Tuning a minibinder against a bacterial RidA family protein

The target is a bacterial RidA family protein with this sequence: MQRVQSGRPLEKQIGFSRVVVAGDLVAVSGCAPTNPDGSSAGGDDPYEQARACLEVIKTALETAGAGLEDVYRTRMYILRAGDSKAVGRAHAEYFAGHPPASTMIVVKELLRPEWLVEIEADARVNLR

The starting design is a minibinder of 91 residues: GVFDLDISMDVRNVTREDVDRARKANFRLEYALAEDDSLSGAERERIERLLDAFIELFAAIRKAKRNGGESPEDIQAIREAYEEAERIKNQ

Structure prediction before any mutation:
């Protein structure tokens, strides 16, 4: 089993990995809407925030040798029910042709006040 | 050193063990970017180029698997990506 941490302090404090690879399975931890430098991305726009989450997921998958086409499960945690169409649109764009099993639910709050969306993904990839 | 990695593979017959070694190398590089304050700017840039080369290699391997693994075009794509990764590793 391979565990990947991104070097952010919270991973050590709470004890989690950005990515875990277990045989053919690739689990990506919840991704908040962040830029590559760790700052919050997407402004007040739930569509842009969802895109930012999905870019972080895409990069994490690629580092582990998977792609978005290998994702079989997503979970989307949103702050406001009214944002569901915008978040869903971003999700539909990223998974065009490869729709995963998916859950979208409204939560009480996320860990930063500017975050409207957090997304996690599970993938399966193998060779022959 | 951070570039002392075992990524050897036969591009015409990529095995699960080959992929696991490449993943392990990739994760070591990513960890080093995050945690090793002693890396020079040139070393960081070389690691970033190597990580990009691994992304291309993994993408080529996944495509070849989807196509059955016998296409000369797919094997050539794996070879080109693999050779680029080895070149960067051995600079």
């Amino acid at each position: 089993m391979q565990r990947v941490q991104s070097g952010r302090p919270l991973e050590k404090q709470i004890g989690f990995s950005r990515v875990v690879v277990a045989g053919d399975l690739v689990a990506v931890s919840g991704c908040a809407p962040t830029n590559p430098d760790g700052s919050s991305a997407g402004g007040d726009d739930p569509y842009e925030q969802a895109r930012a989450c999905l870019e972080v997921i895409k990069t994490a998958l690629e580092t582990a040798g998977a792609g978005l086409e290998d994702v079989y499960r997503t979970r989307m945690y949103i702050l406001r029910a009214g944002d569901s169409k915008a978040v869903g649109r971003a999700h539909a764009e990223y998974f065009a042709g490869h729709p995963p099993a998916s859950t979208m639910i409204v939560v009480k709050e996320l860990l930063r006040p500017e975050w409207l969306v957090e997304i996690e993904a599970d993938a399966r990839v193998n060779l022959r | 050193g951070v570039f002392d990695l075992d990524i050897s593979m036969d591009v015409r017959n990529v095995t699960r063990e080959d992929v696991d070694r490449a993943r392990k190398a990739n994760f070591r590089l990513e960890y080093a970017l995050a945690e090793d304050d002693s890396l020079s700017g040139a070393e960081r840039e070389r690691i970033e180029r190597l990580l990009d080369a691994f992304i291309e290699l993994f993408a080529a391997i996944r495509k070849a698997k989807r196509n059955g693994g016998e296409s000369p075009e797919d094997i050539q794509a794996i070879r080109e990506a693999y050779e680029e990764a080895e070149r960067i590793k051995n600079q």

Two binder helices cover the site. The first lies across the target's strand residues Q2, V4 and V21, while the second meets the end of a target helix and the stretch after it, from E62 to D70. Both also reach the target's tail near L127. All the structures and effects that follow are computed predictions, and real binding may differ. We compare each mutant with the parent sequence, the best design up to that point.

We begin with R12->Y, at a binder loop position that has no steady contact with the target. The mutation is predicted to be beneficial, and we keep it. Tyrosine makes no steady contact either. The binder's D20 and K24 now rest on target V4, but the contacts offer no clear explanation for the gain.

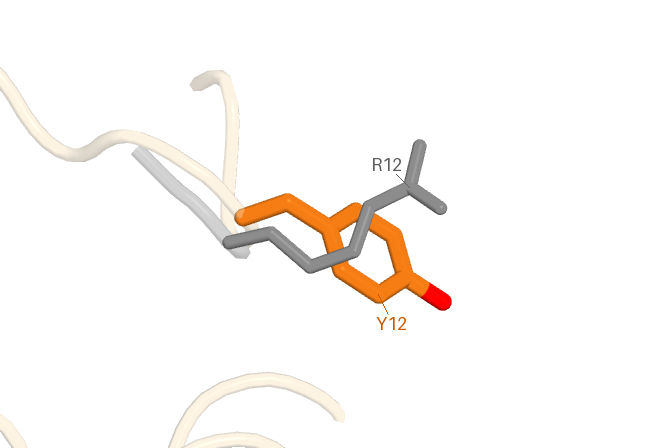
R12->Y is shown with the old binder laid onto the new pose, the old side chain gray and the new one orange; target residues, blue in other close-ups, are too distant to appear. These views use one predicted model apiece and draw its polar contacts as dashes; the text counts only contacts that most of the models share.

Next come Y31->E and E35->F in the first helix, where the tyrosine lies against target R8 and P9 and the glutamate against P9. Predicted affinity is higher, and both join the parent sequence. The binder shifts, with E31 touching target V4 and hydrogen bonding to the Q5 backbone, and F35 covering target Q5, G7 and K12. The new bond and the aromatic packing could both help, but this mutant cannot separate them.

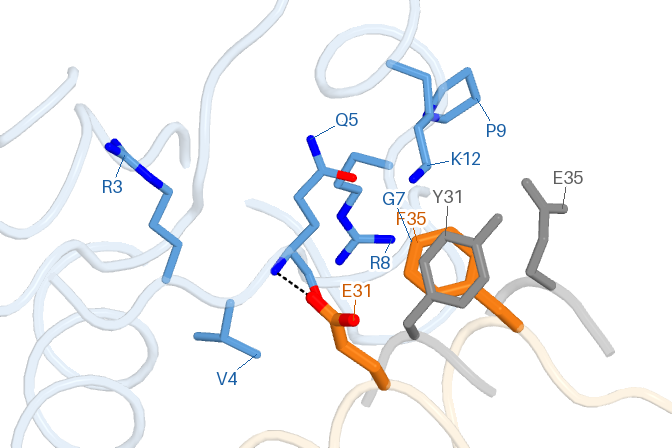
Y31->E and E35->F appear beside target V4, Q5, G7, R8, P9 and K12.

N26->S shortens a first-helix residue that hydrogen bonds to the backbone of target T63. This is predicted to strengthen binding, so serine stays. It makes the same bond, perhaps at less cost from a smaller, less flexible side chain.

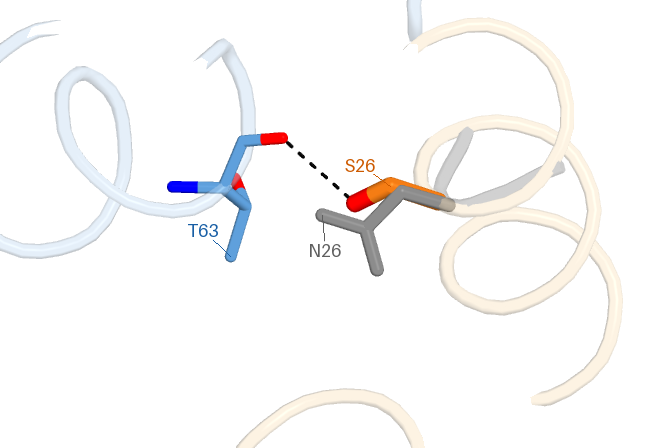
N26->S is drawn next to target T63.

Now we pair R23->V with R66->M. In the first helix, R23 lies against target Q2, V21 and A64, hydrogen bonding to Q2 and the A64 backbone. In the second, R66 forms a salt bridge with target E69. The pair is predicted to be strongly deleterious, and the binder can no longer be placed reliably. Neither replacement can make arginine's polar contacts, so either loss could be responsible.

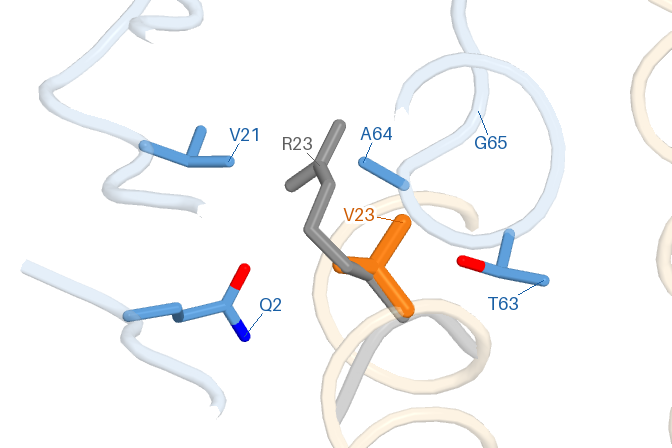
R23->V is overlaid on the parent's pose near target Q2, V21 and A64.

A34->L and I61->V change one residue in each helix. The alanine touches target S6, and the isoleucine just grazes target L127. Predicted affinity is much lower. Both contacts persist, although binder F35 loses target Q5. A bulkier leucine may disturb its neighbor, but we cannot rule out the valine.

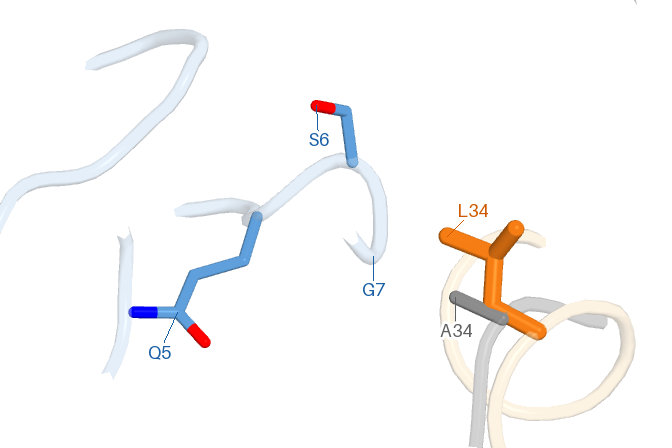
A34->L is seen with target Q5, S6 and G7.

With K24->S we trim a first-helix lysine that only brushes target Q2. The change is predicted to be neutral, and the parent sequence keeps lysine. Serine's contact is just as faint, suggesting that this side chain contributes little.

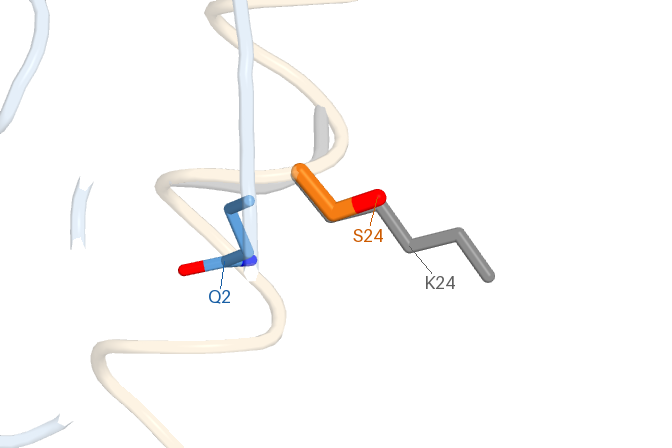
K24->S is shown beside target Q2.

F58->Y adds a hydroxyl to a second-helix ring that rests on target T63 and G65. It is predicted to weaken binding sharply, and no dependable arrangement of the complex emerges. The hydroxyl may lack room or a hydrogen bond partner against the end of the target helix.

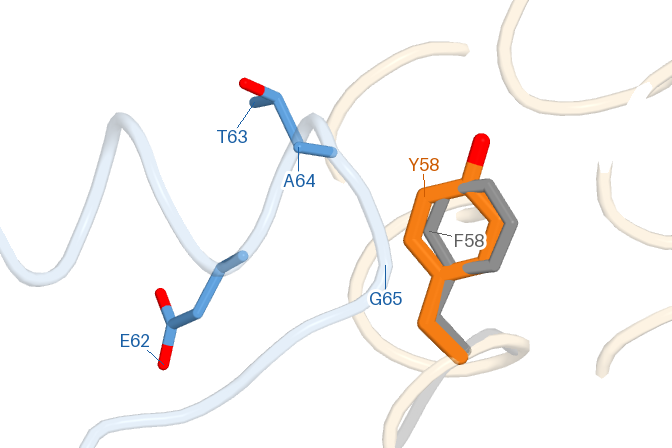
F58->Y is superimposed on the parent's pose by target E62 through G65.

Consider R16->P together with E31->I, both in the first helix. The arginine hydrogen bonds to the backbone of target G23 and pairs with D24, while the glutamate holds target V4 and Q5. Binding is predicted to diminish greatly. Proline touches target R128 instead, and isoleucine only skims V4 and Q5. Losing polar anchors toward both ends of the helix is a likely cause, though their shares are unknown.

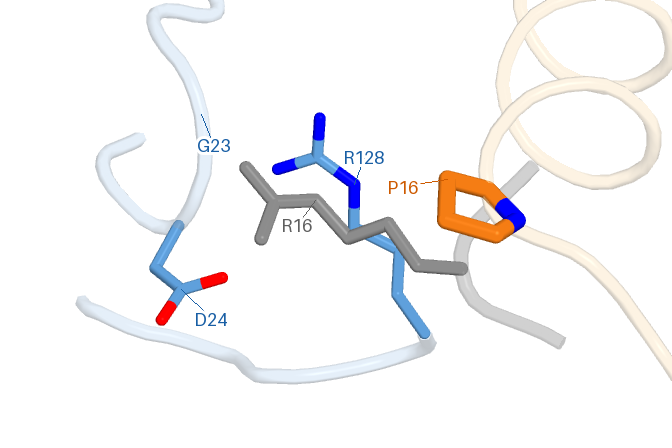
R16->P appears among target G23, D24 and R128.

F27->Y alters the middle of the first helix, where the ring nestles among target Q2, R3, V4, V19, V21 and A64. Predicted affinity is far lower, with no trustworthy placement of the binder. This largely nonpolar patch probably cannot accommodate a buried hydroxyl.

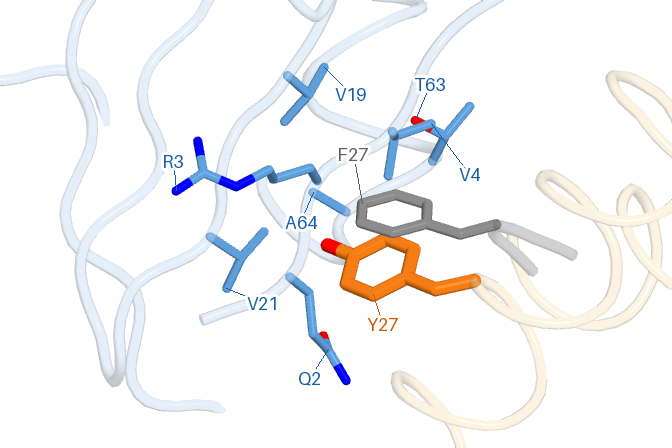
F27->Y is drawn with target Q2, V4, V19, V21 and A64.

M9->I changes a binder loop residue with no lasting target contact. Predicted affinity is about the same, and methionine stays. Isoleucine does not engage the target either, which fits a position outside the interface.

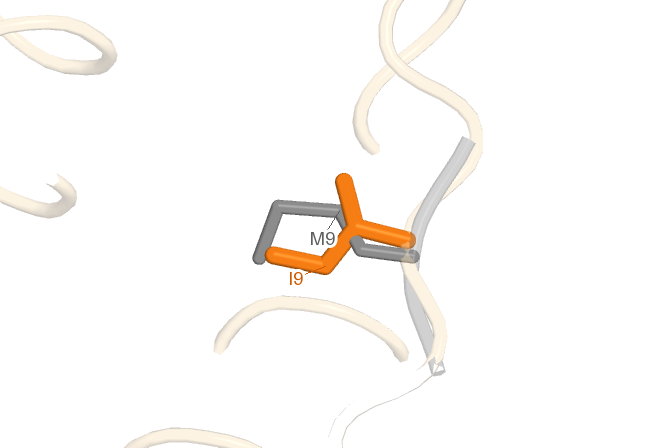
M9->I is shown with no target residue near enough to draw.

E31->N puts a shorter, neutral side chain in place of the glutamate that meets target V4 and the Q5 backbone. The mutation is predicted to be highly deleterious. Asparagine keeps the backbone hydrogen bond but loses V4, and binder E30 loses its bond to target T63. Glutamate's length may be what lets it pack and bond at once.

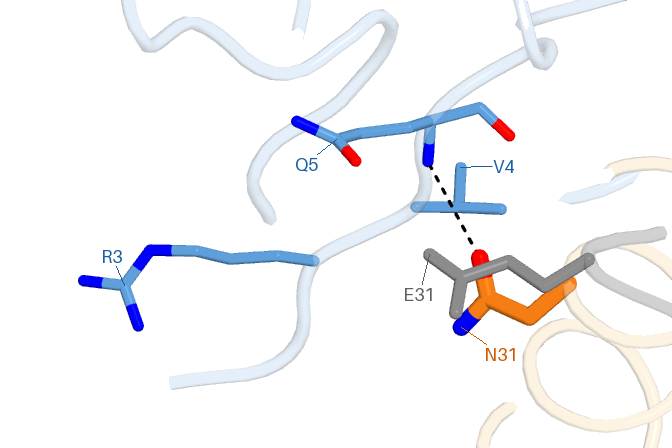
E31->N sits alongside target R3, V4 and Q5.

The next mutant combines F35->H and R62->N. The phenylalanine covers target Q5, G7 and K12. From the second helix, the arginine hydrogen bonds to the backbone of target G65 and A66 and forms salt bridges with E69 and D70. Together the mutations are predicted to weaken binding severely, leaving the binder's position uncertain. Asparagine lacks the reach and charge for that network, which is a plausible cause, though histidine may contribute too.

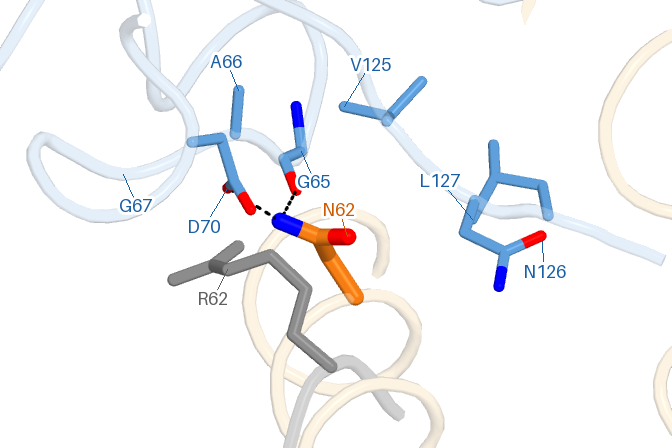
R62->N is pictured near target G65, A66, D70 and L127.

R23->M changes only the arginine that lies on target Q2, V21 and A64 and bonds to Q2 and A64. Here predicted affinity is much lower. Methionine preserves the packing but makes neither hydrogen bond, and binder S26 and E30 lose theirs to target T63. Packing alone seems insufficient at this position.

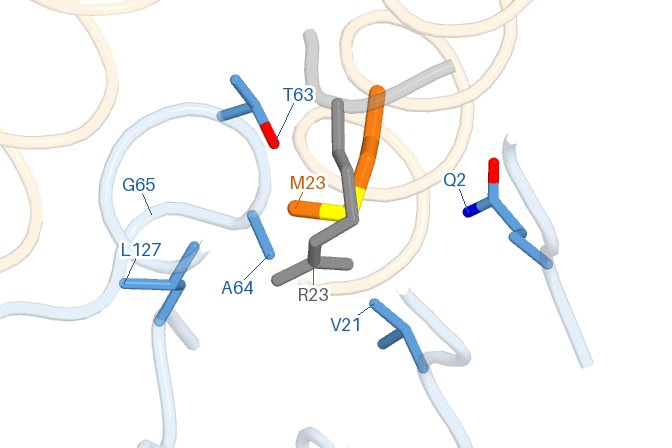
R23->M is displayed with target Q2, V21, T63 and A64.

V19->Q and R23->Y replace that same arginine and a first-helix valine that leans on target L127. This mutant is predicted to diminish binding greatly, and it yields no reliable complex. A rigid ring may not reproduce arginine's bonds, and polar glutamine may suit the target's leucine poorly.

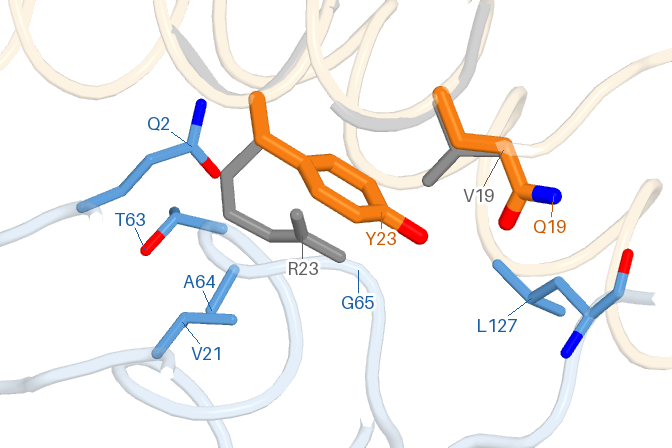
V19->Q and R23->Y are laid onto the parent's pose near target Q2, V21, A64 and L127.

E31->Y restores the starting residue in place of the glutamate contacting target V4 and Q5. The reversal is predicted to be strongly deleterious. Tyrosine scarcely reaches V4 and makes no bond to Q5, while binder R62 loses its salt bridge to target D70. Because binder F35 is still present, we can infer that E31 matters in its own right.

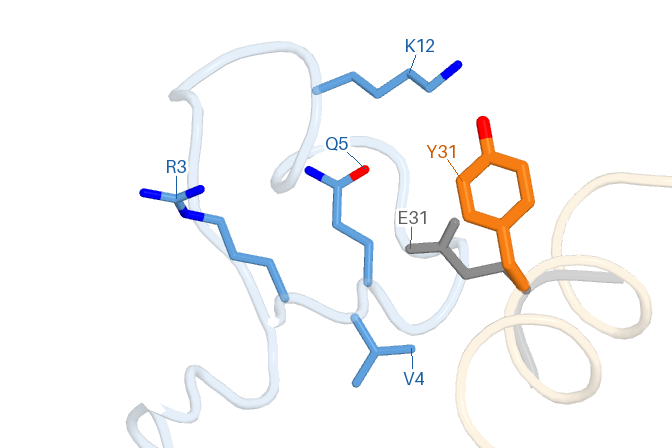
E31->Y is shown by target R3, V4, Q5 and K12.

Now take R23->K with I55->V. The arginine engages target Q2, V21 and A64, and the second-helix isoleucine lies on target E62 and T63. Predicted affinity is far lower, and the binder finds no convincing placement. Lysine keeps the charge but lacks arginine's branched hydrogen bonding tip, and valine offers less packing surface. Either could matter.

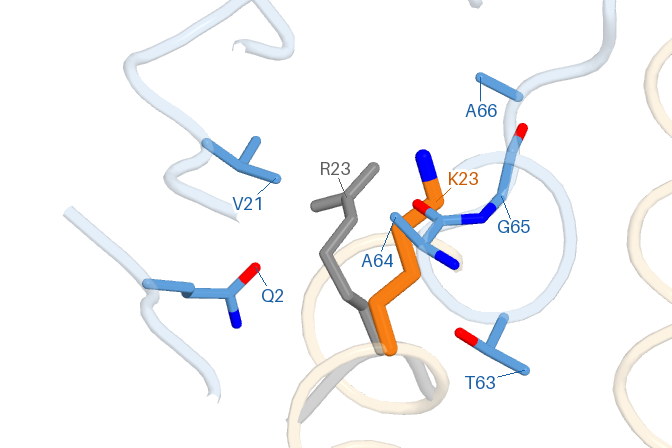
R23->K is overlaid on the parent's pose beside target Q2, V21 and A64.

E30->V and A59->K touch both helices. The glutamate rests on target V4 and T63 and hydrogen bonds to T63, while the alanine has no steady contact. The pair is predicted to boost binding, and we keep both. Valine retains the packing without the bond, lysine lightly touches target E62, and binder K65 gains packing and a backbone hydrogen bond with target N126. A nonpolar residue may suit V4, and a positive charge may suit E62, but neither mutation was tried alone.

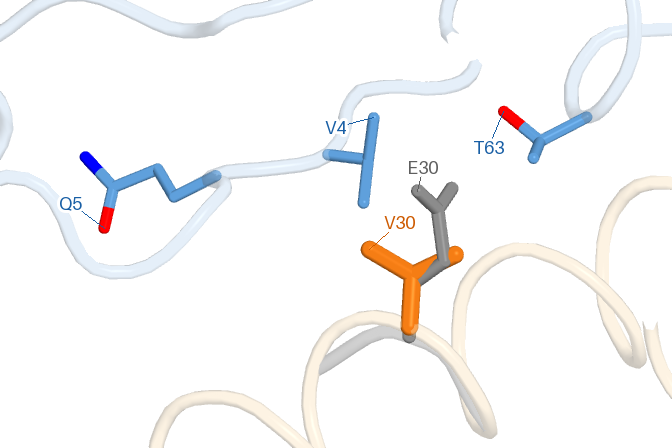
E30->V appears with target V4, Q5 and T63.

That mutant is the best design overall, with predicted affinity far higher than at the start. It carries R12->Y, N26->S, E30->V, Y31->E, E35->F and A59->K: GVFDLDISMDVYNVTREDVDRARKASFRLVEALAFDDSLSGAERERIERLLDAFIELFKAIRKAKRNGGESPEDIQAIREAYEEAERIKNQ

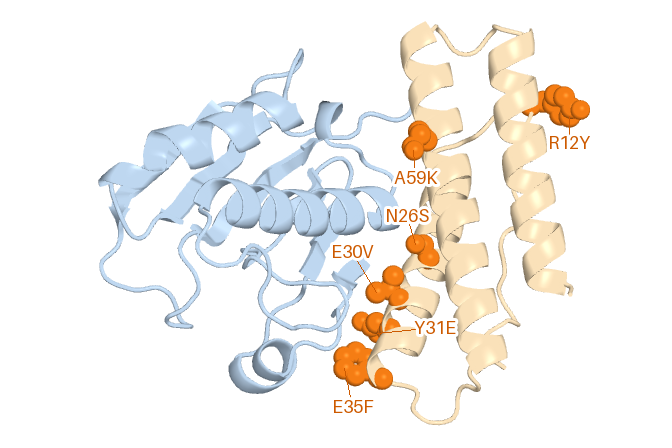
The final complex shows the target in pale blue and the binder in pale orange, with side chains that differ from the start as orange spheres.

So what does this target want from a binder? The predictions favor a nonpolar center, with binder F27 on the target's V4, V19 and V21 patch and binder F58 against target G65. Around it they favor side chains that hydrogen bond to the target's backbone: arginine at binder position 23, serine at 26 and glutamate at 31. The binder's charged anchors R16 and R62, facing target D24, E69 and D70, also look useful, as does packing by its V30 and F35, though that evidence comes from paired mutations. Binder positions 9 and 24 appear more forgiving. The predictions argue against adding a hydroxyl to either central ring, and against replacing R23 or E31 with a residue that offers only the packing or only the hydrogen bond.